Interviewer: An arginine sits right after a proline in one of the target's loops, at the edge of a patch of nonpolar residues. That is our site on a DUF2147 domain-containing protein from Acuticoccus sediminis.

The target sequence is: MFKTLRATLLTAAVVVETGLSLVGPACAQSSGPDAALGIWETANGDIRFEMFADDDRYAGRIIYGALMVEPDGTFKRDVKNPDPALRGRSLEGIVFLTGLTWDPEDQRLEDGSLYLAPRGETASARVTVEGETMELRAYRGTPMLGRTLEFRRVGR

The starting binder, a 65-residue minibinder, is: MITWDEFDELLDMAERYRDEGEEGARKVYDRAKRIAEKLGLSPSMLRIILFFVFVLEGIPPPEEQ

Computed backbone of the complex, before any changes:
């Protein structure tokens, strides 16, 4: 009845005849919203975070932030959070970026929300990935008044 | 290491100067730069601090020539 019925390979058949059968699967890995997945870091390592898929949207959790730690390296608490029940939580590993939705026309993740722990407030966010570089643009109101942080990929 | 109090000072300053346009943004920038120099923070760290301050207050950065 229940068995380890083995479908040897679920994946599509890879045709390897002339060693050129593999077309640039230049697809999902190098374009589209999945290009944002993985671990990203500012040039000097002052911010490091992981982008992950969250249902049909994209989110980011903090791994390290220079503004988020005490001199001894321990994470600060989320003391400015508007929800009193969350004010005791450590900032370690919080999901600070949520709701990013792929816009295929602009080739960008749009309509995200960025949590700014120093005030317990949020801003709107957009994410653009090009190769191994990410631009995170945050703004309130119009994107034209926003600021951008650049990240490089440091992990998948 | 910048403290929450120093960061709050920058944010309160930015709120006070929000309606002064570029002049206000320059004042906030100059204060942030002085704090960074006092604390020995890197230019990249100053950029991150200013990212939060200007985004939270919704003010344009100082003139970039």

How do they meet?

Designer: Every structure and outcome here is a computer prediction, with nothing measured in a lab. The binder's first helix lies along the target's Pro118 and Arg119, while its third covers Leu67 and strand residues such as Leu116 and Ala138. Each design is compared with the best so far, the reference.

Interviewer: Start with E64K, near the binder's tail, where Glu64 has no lasting contact with the target.

Designer: The modelled interface is essentially unchanged. Lys64 stays clear too, which probably explains why the charge reversal matters little. A backbone hydrogen bond appears between the binder's Ile59 and the target's Arg147, but the starting design remains the reference.

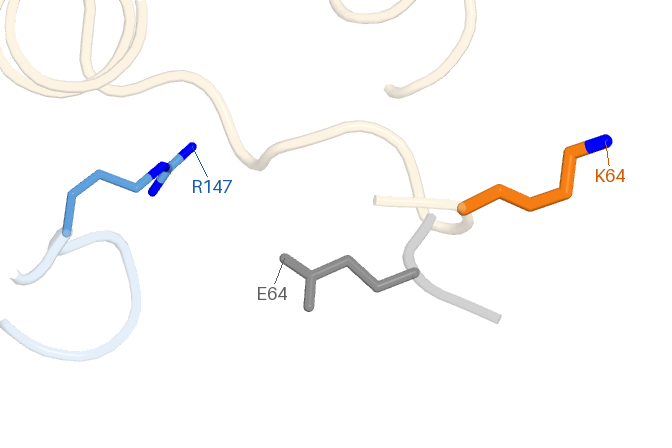
E64K with the target's Arg147; in close-ups, the old side chain is gray, the new one orange and target residues blue. These views use one predicted model apiece and draw its polar contacts as dashes; the description keeps to bonds found in a majority of the models.

Interviewer: What about F7W? Phe7, in the first helix, rests against the target's Pro118.

Designer: This is a far better predicted binder, and it becomes the reference. Trp7 keeps the proline contact, and its broader ring plausibly offers more stacking surface. The binder's N-terminal end also settles differently: Met1 meets the target's Leu67, Ile2 forms a backbone hydrogen bond to Lys76, and Trp4 reaches Val79. The binder's Phe52 loses Leu67.

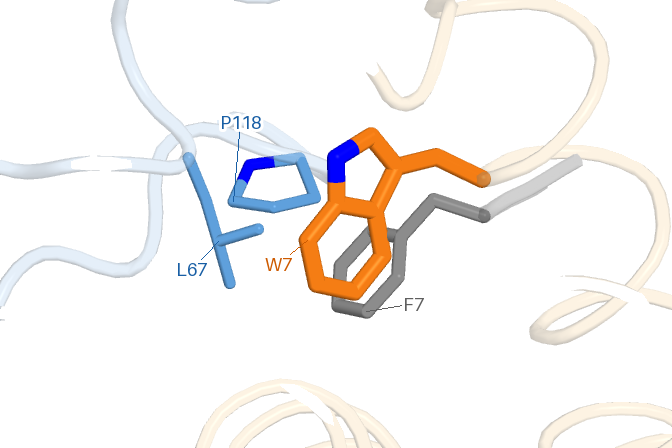
F7W beside the target's Leu67 and Pro118.

Interviewer: Take D12E/F52W. Asp12 forms a salt bridge with the target's Arg119, and Phe52, in the third helix, touches Leu116 and Pro118.

Designer: The modelled interface deteriorates sharply, so both are dropped. Glu12 makes no stable contact, and the binder's Asp8 also loses a bridge to Arg119. Trp52 keeps Leu116 but trades Pro118 for Leu114. Lost charge pairing or excess bulk could be responsible; the mutations come together, so neither is singled out.

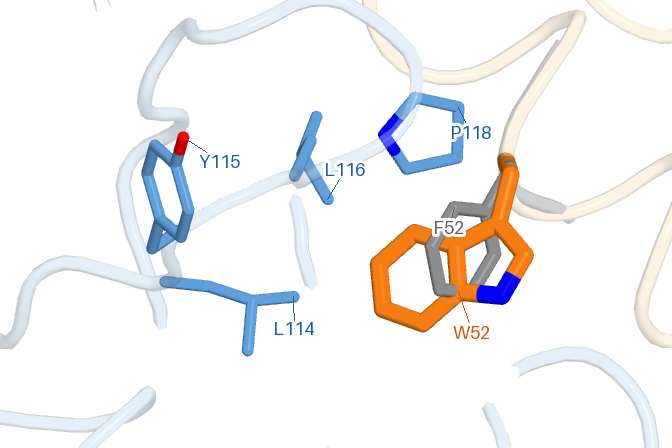
F52W with the target's Leu114, Leu116 and Pro118.

Interviewer: And L11F/F52L? Leu11 lies against the target's Pro118 and Arg119, with a backbone hydrogen bond to the latter. Phe52 touches Leu116 and Pro118.

Designer: The pair gives a better predicted binder and joins the reference. Both residues keep their neighbours, though that hydrogen bond goes. The binder's Trp7 now reaches Leu67, and its Leu56 adds side-chain contact with Glu121 and Arg140 while losing a backbone hydrogen bond to Arg140. Moving the aromatic bulk from one helix to the other may fit this loop better.

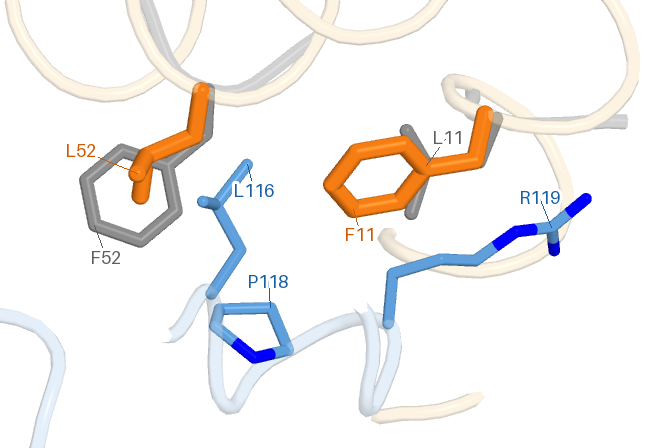
L11F/F52L around the target's Leu116, Pro118 and Arg119.

Interviewer: How does W4L/F11Y fare? Trp4 spans the target's Lys76, Val79, Lys80 and Pro118, and Phe11 covers Pro118 and Arg119.

Designer: About level in the prediction, so the reference stands. Tyr11 keeps its neighbours, but Leu4 holds only Val79, and the binder's Leu52 loses Leu116 and Pro118. The contacts don't explain why that costs so little.

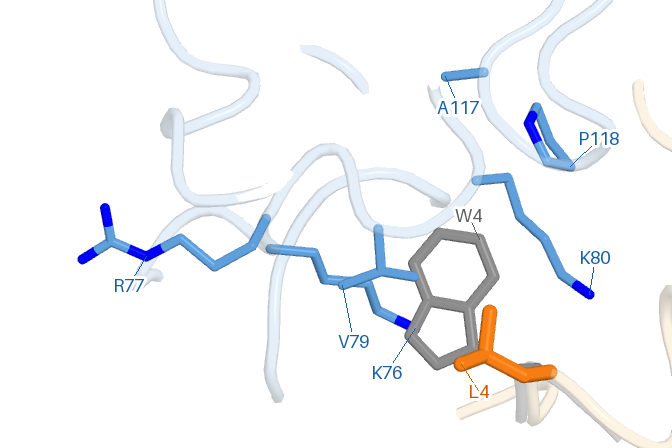
W4L near the target's Lys76, Val79, Lys80 and Pro118.

Interviewer: Consider L56Q. Leu56, at the end of the third helix, sits among the target's Leu116, Arg119, Glu121 and Arg140.

Designer: That makes a poorer predicted binder, and leucine stays. Gln56 only grazes Arg140 and Leu145, and the binder's Leu52 slips off Leu116. Charged side chains have nonpolar stems, so these, together with Leu116, probably form a niche that suits leucine better than a polar amide.

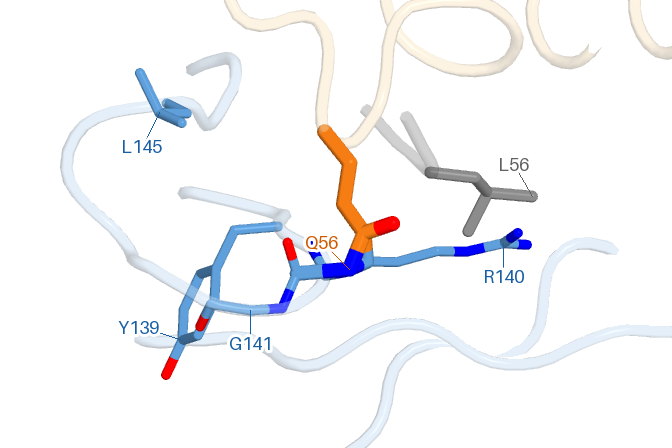
L56Q with the target's Arg140 and Leu145, the old binder overlaid on the new pose.

Interviewer: What happens with L52I/E57V/G58P? Leu52 touches the target's Leu116 and Pro118. In the binder's following loop, Glu57 has no persistent contact and Gly58 just brushes Leu145.

Designer: The modelled interface improves, and all three enter the reference. Ile52 keeps the same partners, Val57 stays clear, and Pro58 lightly touches Arg140 and Leu145. The binder's Leu56 regains its backbone hydrogen bond to Arg140, although Asp12 loses Arg119 and Pro61 loses Arg147. Proline might steady the loop, but no mutation is isolated here.

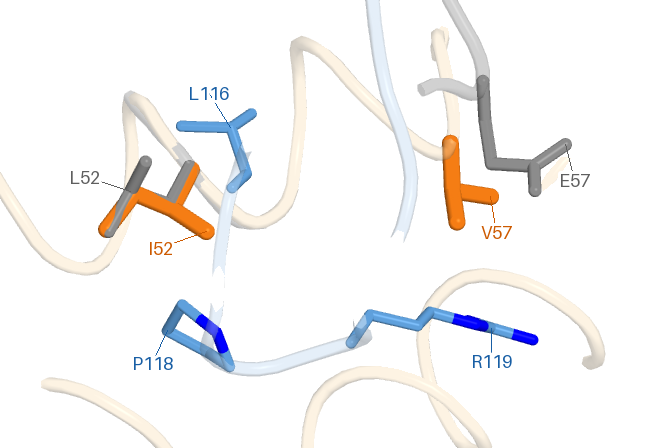
L52I and E57V with the target's Leu116, Pro118 and Arg119.

Interviewer: Turn to M45Q/I48L, both in the third helix. Met45 contacts the target's Ala66 and Leu67, and Ile48 contacts Ile47 and Leu67.

Designer: Predicted binding hardly moves, and neither is kept. Gln45 exchanges its nonpolar contacts for a hydrogen bond to Asp46, Leu48 adds Leu149, and the binder's Ser44 hydrogen-bonds to Asn44. Gains and losses may balance.

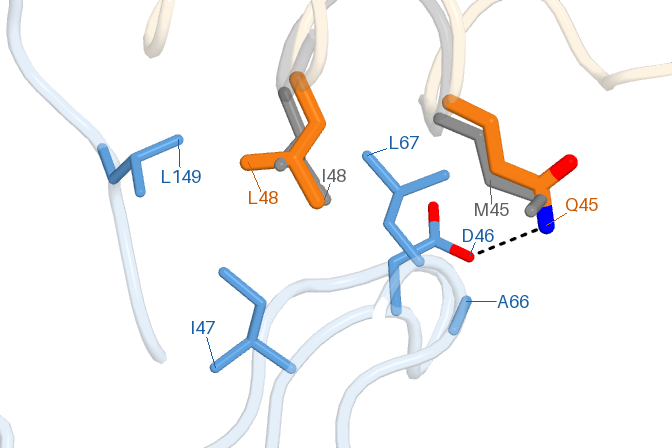
M45Q/I48L with the target's Asp46, Ile47, Ala66, Leu67 and Leu149.

Interviewer: And L50I, where the binder's Leu50 makes no regular contact?

Designer: No real change in the model, so leucine stays. Ile50 only skims the target's Arg147, suggesting a position largely outside the interface.

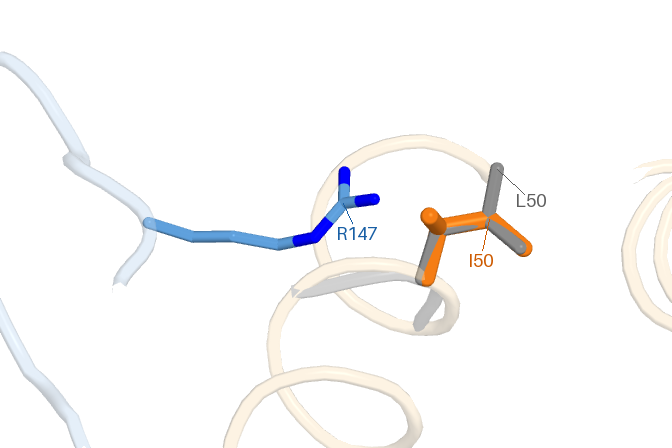
L50I near the target's Arg147.

Interviewer: What of I48L alone, with Ile48 against the target's Ile47 and Leu67?

Designer: It ties with the reference in the prediction and is set aside. Leu48 holds both partners and extends to Leu149. Either isomer seems to cover this nonpolar patch adequately.

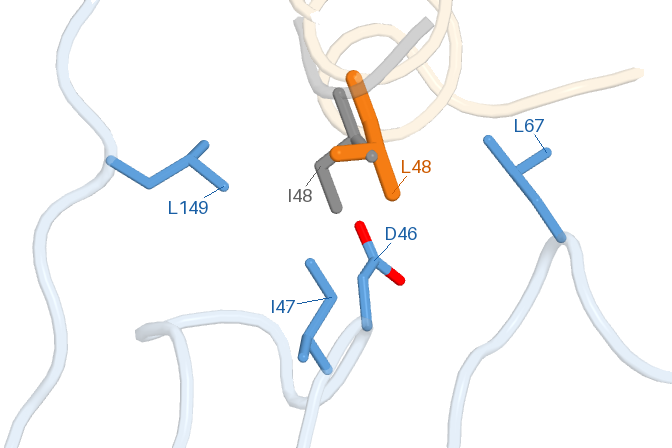
I48L with the target's Asp46, Ile47, Leu67 and Leu149.

Interviewer: M1G removes the binder's first side chain, which leans on the target's Leu67. What follows?

Designer: The modelled interface holds steady, and the reference keeps Met1. Gly1 has only a faint contact with Pro71. A chain end is often mobile, and other binder residues also cover Leu67, so the methionine is probably dispensable.

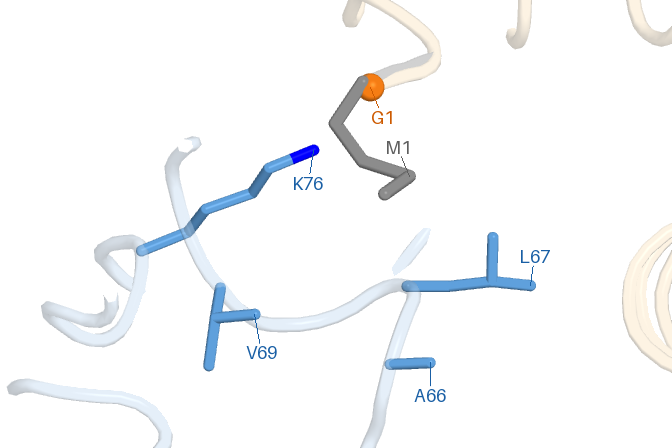
M1G near the target's Ala66, Leu67, Val69 and Lys76.

Interviewer: Now R18K/R47E/I48L. The binder's Arg18 and Arg47 have no lasting target contacts, while Ile48 touches the target's Ile47 and Leu67.

Designer: A comparable predicted binder, and none is retained. Lys18 and Glu47 stay off the target, which likely makes even a charge reversal tolerable. Leu48 keeps its partners and adds Asp46 and Leu149.

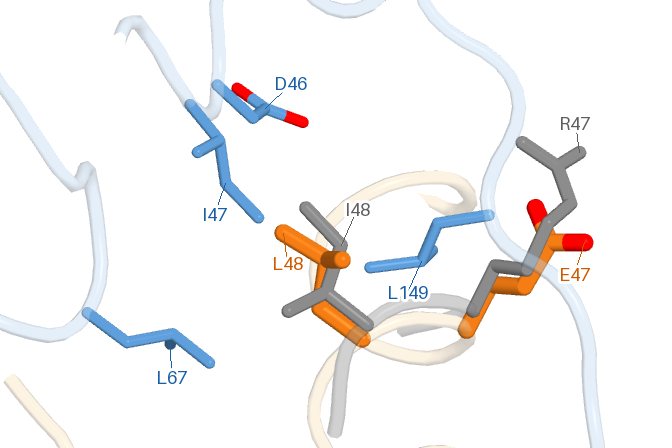
R47E and I48L with the target's Asp46, Ile47, Leu67 and Leu149.

Interviewer: What about W7V/F54Y? Trp7 touches the target's Leu67 and Pro118, and Phe54 lies against Arg147.

Designer: Here the modelled interface deteriorates, and the reference is unchanged. Tyr54 keeps Arg147, but Val7 leaves both partners for Arg119. The binder's Ile2 loses its hydrogen bond to Lys76, Phe11 loses Pro118, and Glu15 loses a salt bridge to Arg119. Losing the large ring is the likelier cause, given F7W, though F54Y is not tested alone.

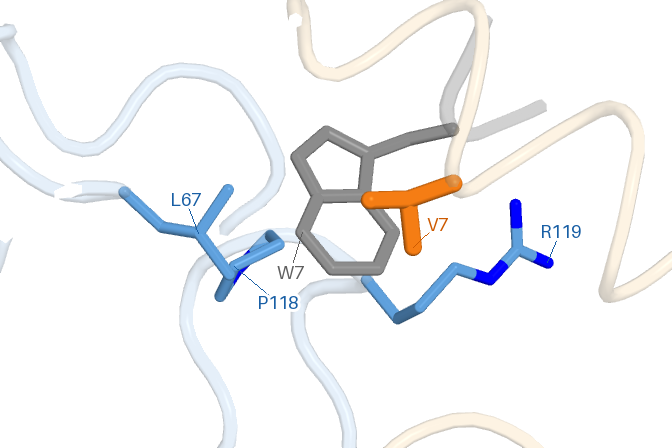
W7V with the target's Leu67, Pro118 and Arg119.

Interviewer: Take R26Q/I48L/L50I. Arg26, in the second helix, and Leu50 lack stable target contacts; Ile48 meets the target's Ile47 and Leu67.

Designer: The prediction comes out much the same, so none carries forward. Gln26 stays away, Leu48 adds Leu149, and Ile50 brushes Arg147. The binder's Pro61 gains Leu145 while Glu15 loses its bridge to Arg119, which suggests that bridge is not essential.

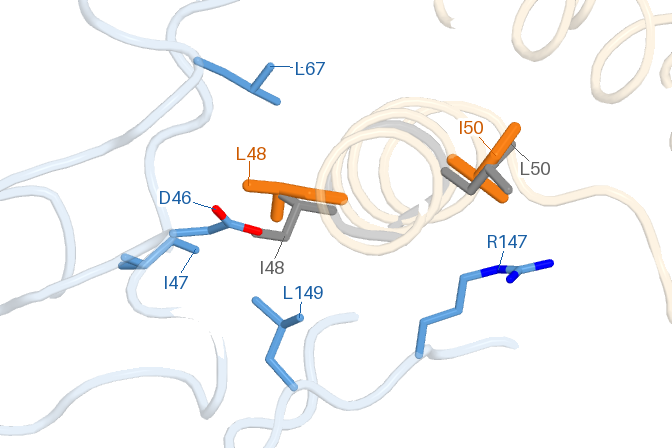
I48L and L50I with the target's Ile47, Leu67, Arg147 and Leu149.

Interviewer: How about V55R? Val55, in the third helix, nestles against the target's Leu116, Ala138 and Arg147.

Designer: It is a poorer predicted binder, so valine remains. The pose shifts, and Arg55 leaves those partners. It makes a salt bridge to Glu121 and a backbone hydrogen bond to Arg140, but sits close to the like-charged Arg119. The binder's Ser44 loses Asn44 and Asp46, and Glu15 loses Arg119. A long, charged side chain probably cannot fit where valine does.

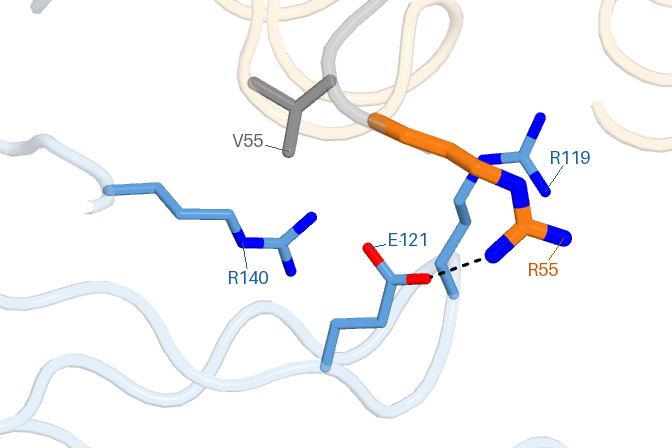
V55R with the target's Arg119, Glu121 and Arg140, the old binder overlaid on the new pose.

Interviewer: And R26Q/L50I, where neither original residue holds a contact with the target?

Designer: The modelled interface is neither better nor worse, and the reference stays. Gln26 remains clear, Ile50 skims the target's Arg147, and the binder's Val55 loses that arginine. Both mutated positions appear peripheral.

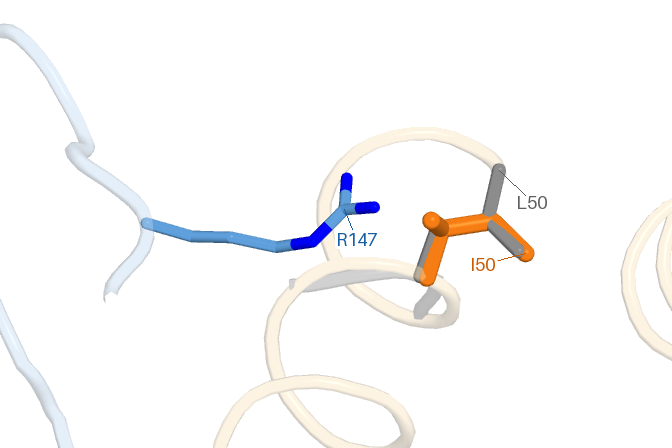
R26Q/L50I is shown at position 50, near the target's Arg147.

Interviewer: What does M45Q do alone, given Met45's contacts with the target's Ala66 and Leu67?

Designer: Predicted binding is level, and methionine is kept. Gln45 rests against Asp46 and hydrogen-bonds to it, the binder's Ser44 bonds to Asn44, and Trp7 loses Leu67. This edge of the site seems to accept polar or nonpolar contact.

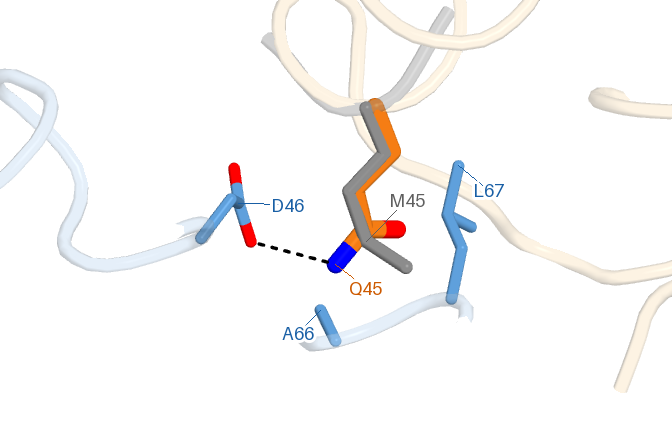
M45Q with the target's Asp46, Ala66 and Leu67.

Interviewer: Consider S44L/L56E. Ser44 touches the target's Asn44 and hydrogen-bonds to Asp46. Leu56 sits among Leu116, Arg119, Glu121 and Arg140, with a backbone hydrogen bond to the last.

Designer: The modelled interface deteriorates, and both are discarded. Leu44 keeps Asn44 but loses the hydrogen bond. Glu56 gains a salt bridge to Arg140, yet lies near the negative Glu121, and the binder's Ile52 loses Leu116. That echoes L56Q and suggests position 56 prefers a nonpolar side chain, though S44L may contribute.

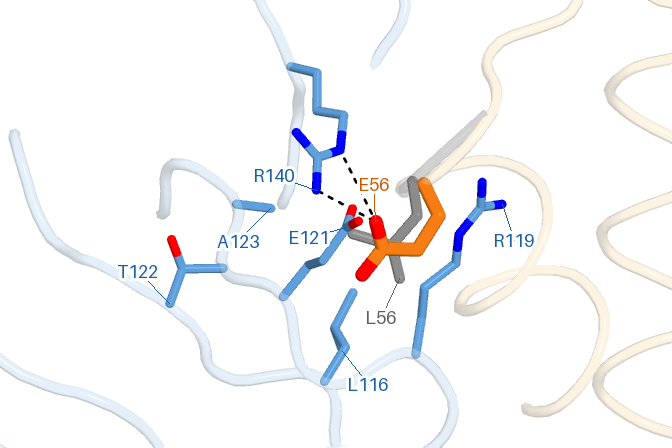
L56E among the target's Leu116, Arg119, Glu121 and Arg140.

Interviewer: Which design comes out best overall?

Designer: The one carrying F7W/L11F/F52I/E57V/G58P. It is a far better predicted binder than the start, with a confidently modelled interface.

Its sequence is: MITWDEWDELFDMAERYRDEGEEGARKVYDRAKRIAEKLGLSPSMLRIILFIVFVLVPIPPPEEQ

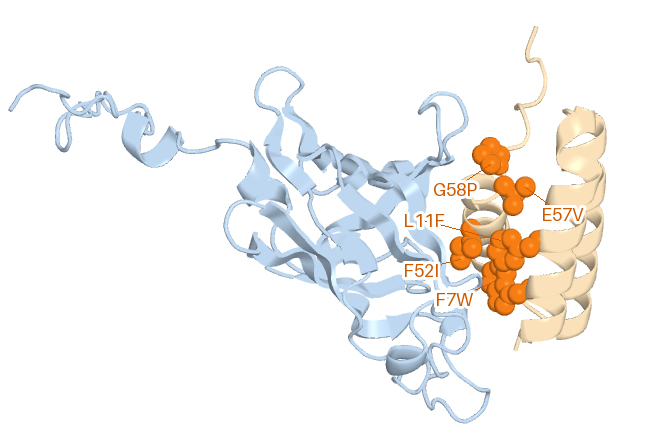
The whole final complex, with the target pale blue, the binder pale orange and side chains that differ from the start as orange spheres.

Interviewer: So what does this target want from a binder?

Designer: The predictions favor nonpolar cover around the target's Leu67, Leu116 and Pro118. The clearest case is a large aromatic at binder position 7, against Pro118. Phenylalanine at 11 and isoleucine at 52 flank that loop, and proline at 58 follows the third helix, though each arrives with other mutations.

Position 55 favors compact valine over Leu116 and Ala138, and 56 favors leucine among the charged side chains' stems. Position 48 takes isoleucine or leucine. Phe51 lies across the target's strands but is never varied. Around the rim, the binder's Ser44 hydrogen-bonds to Asp46, while Asp8 and Glu15 pair with Lys80 and Arg119. Positions 1 and 45 are tolerant.

The predictions argue against polar or charged residues at 55 and 56, even when they make a salt bridge, and, less certainly, against shrinking position 7 or putting tryptophan at 52.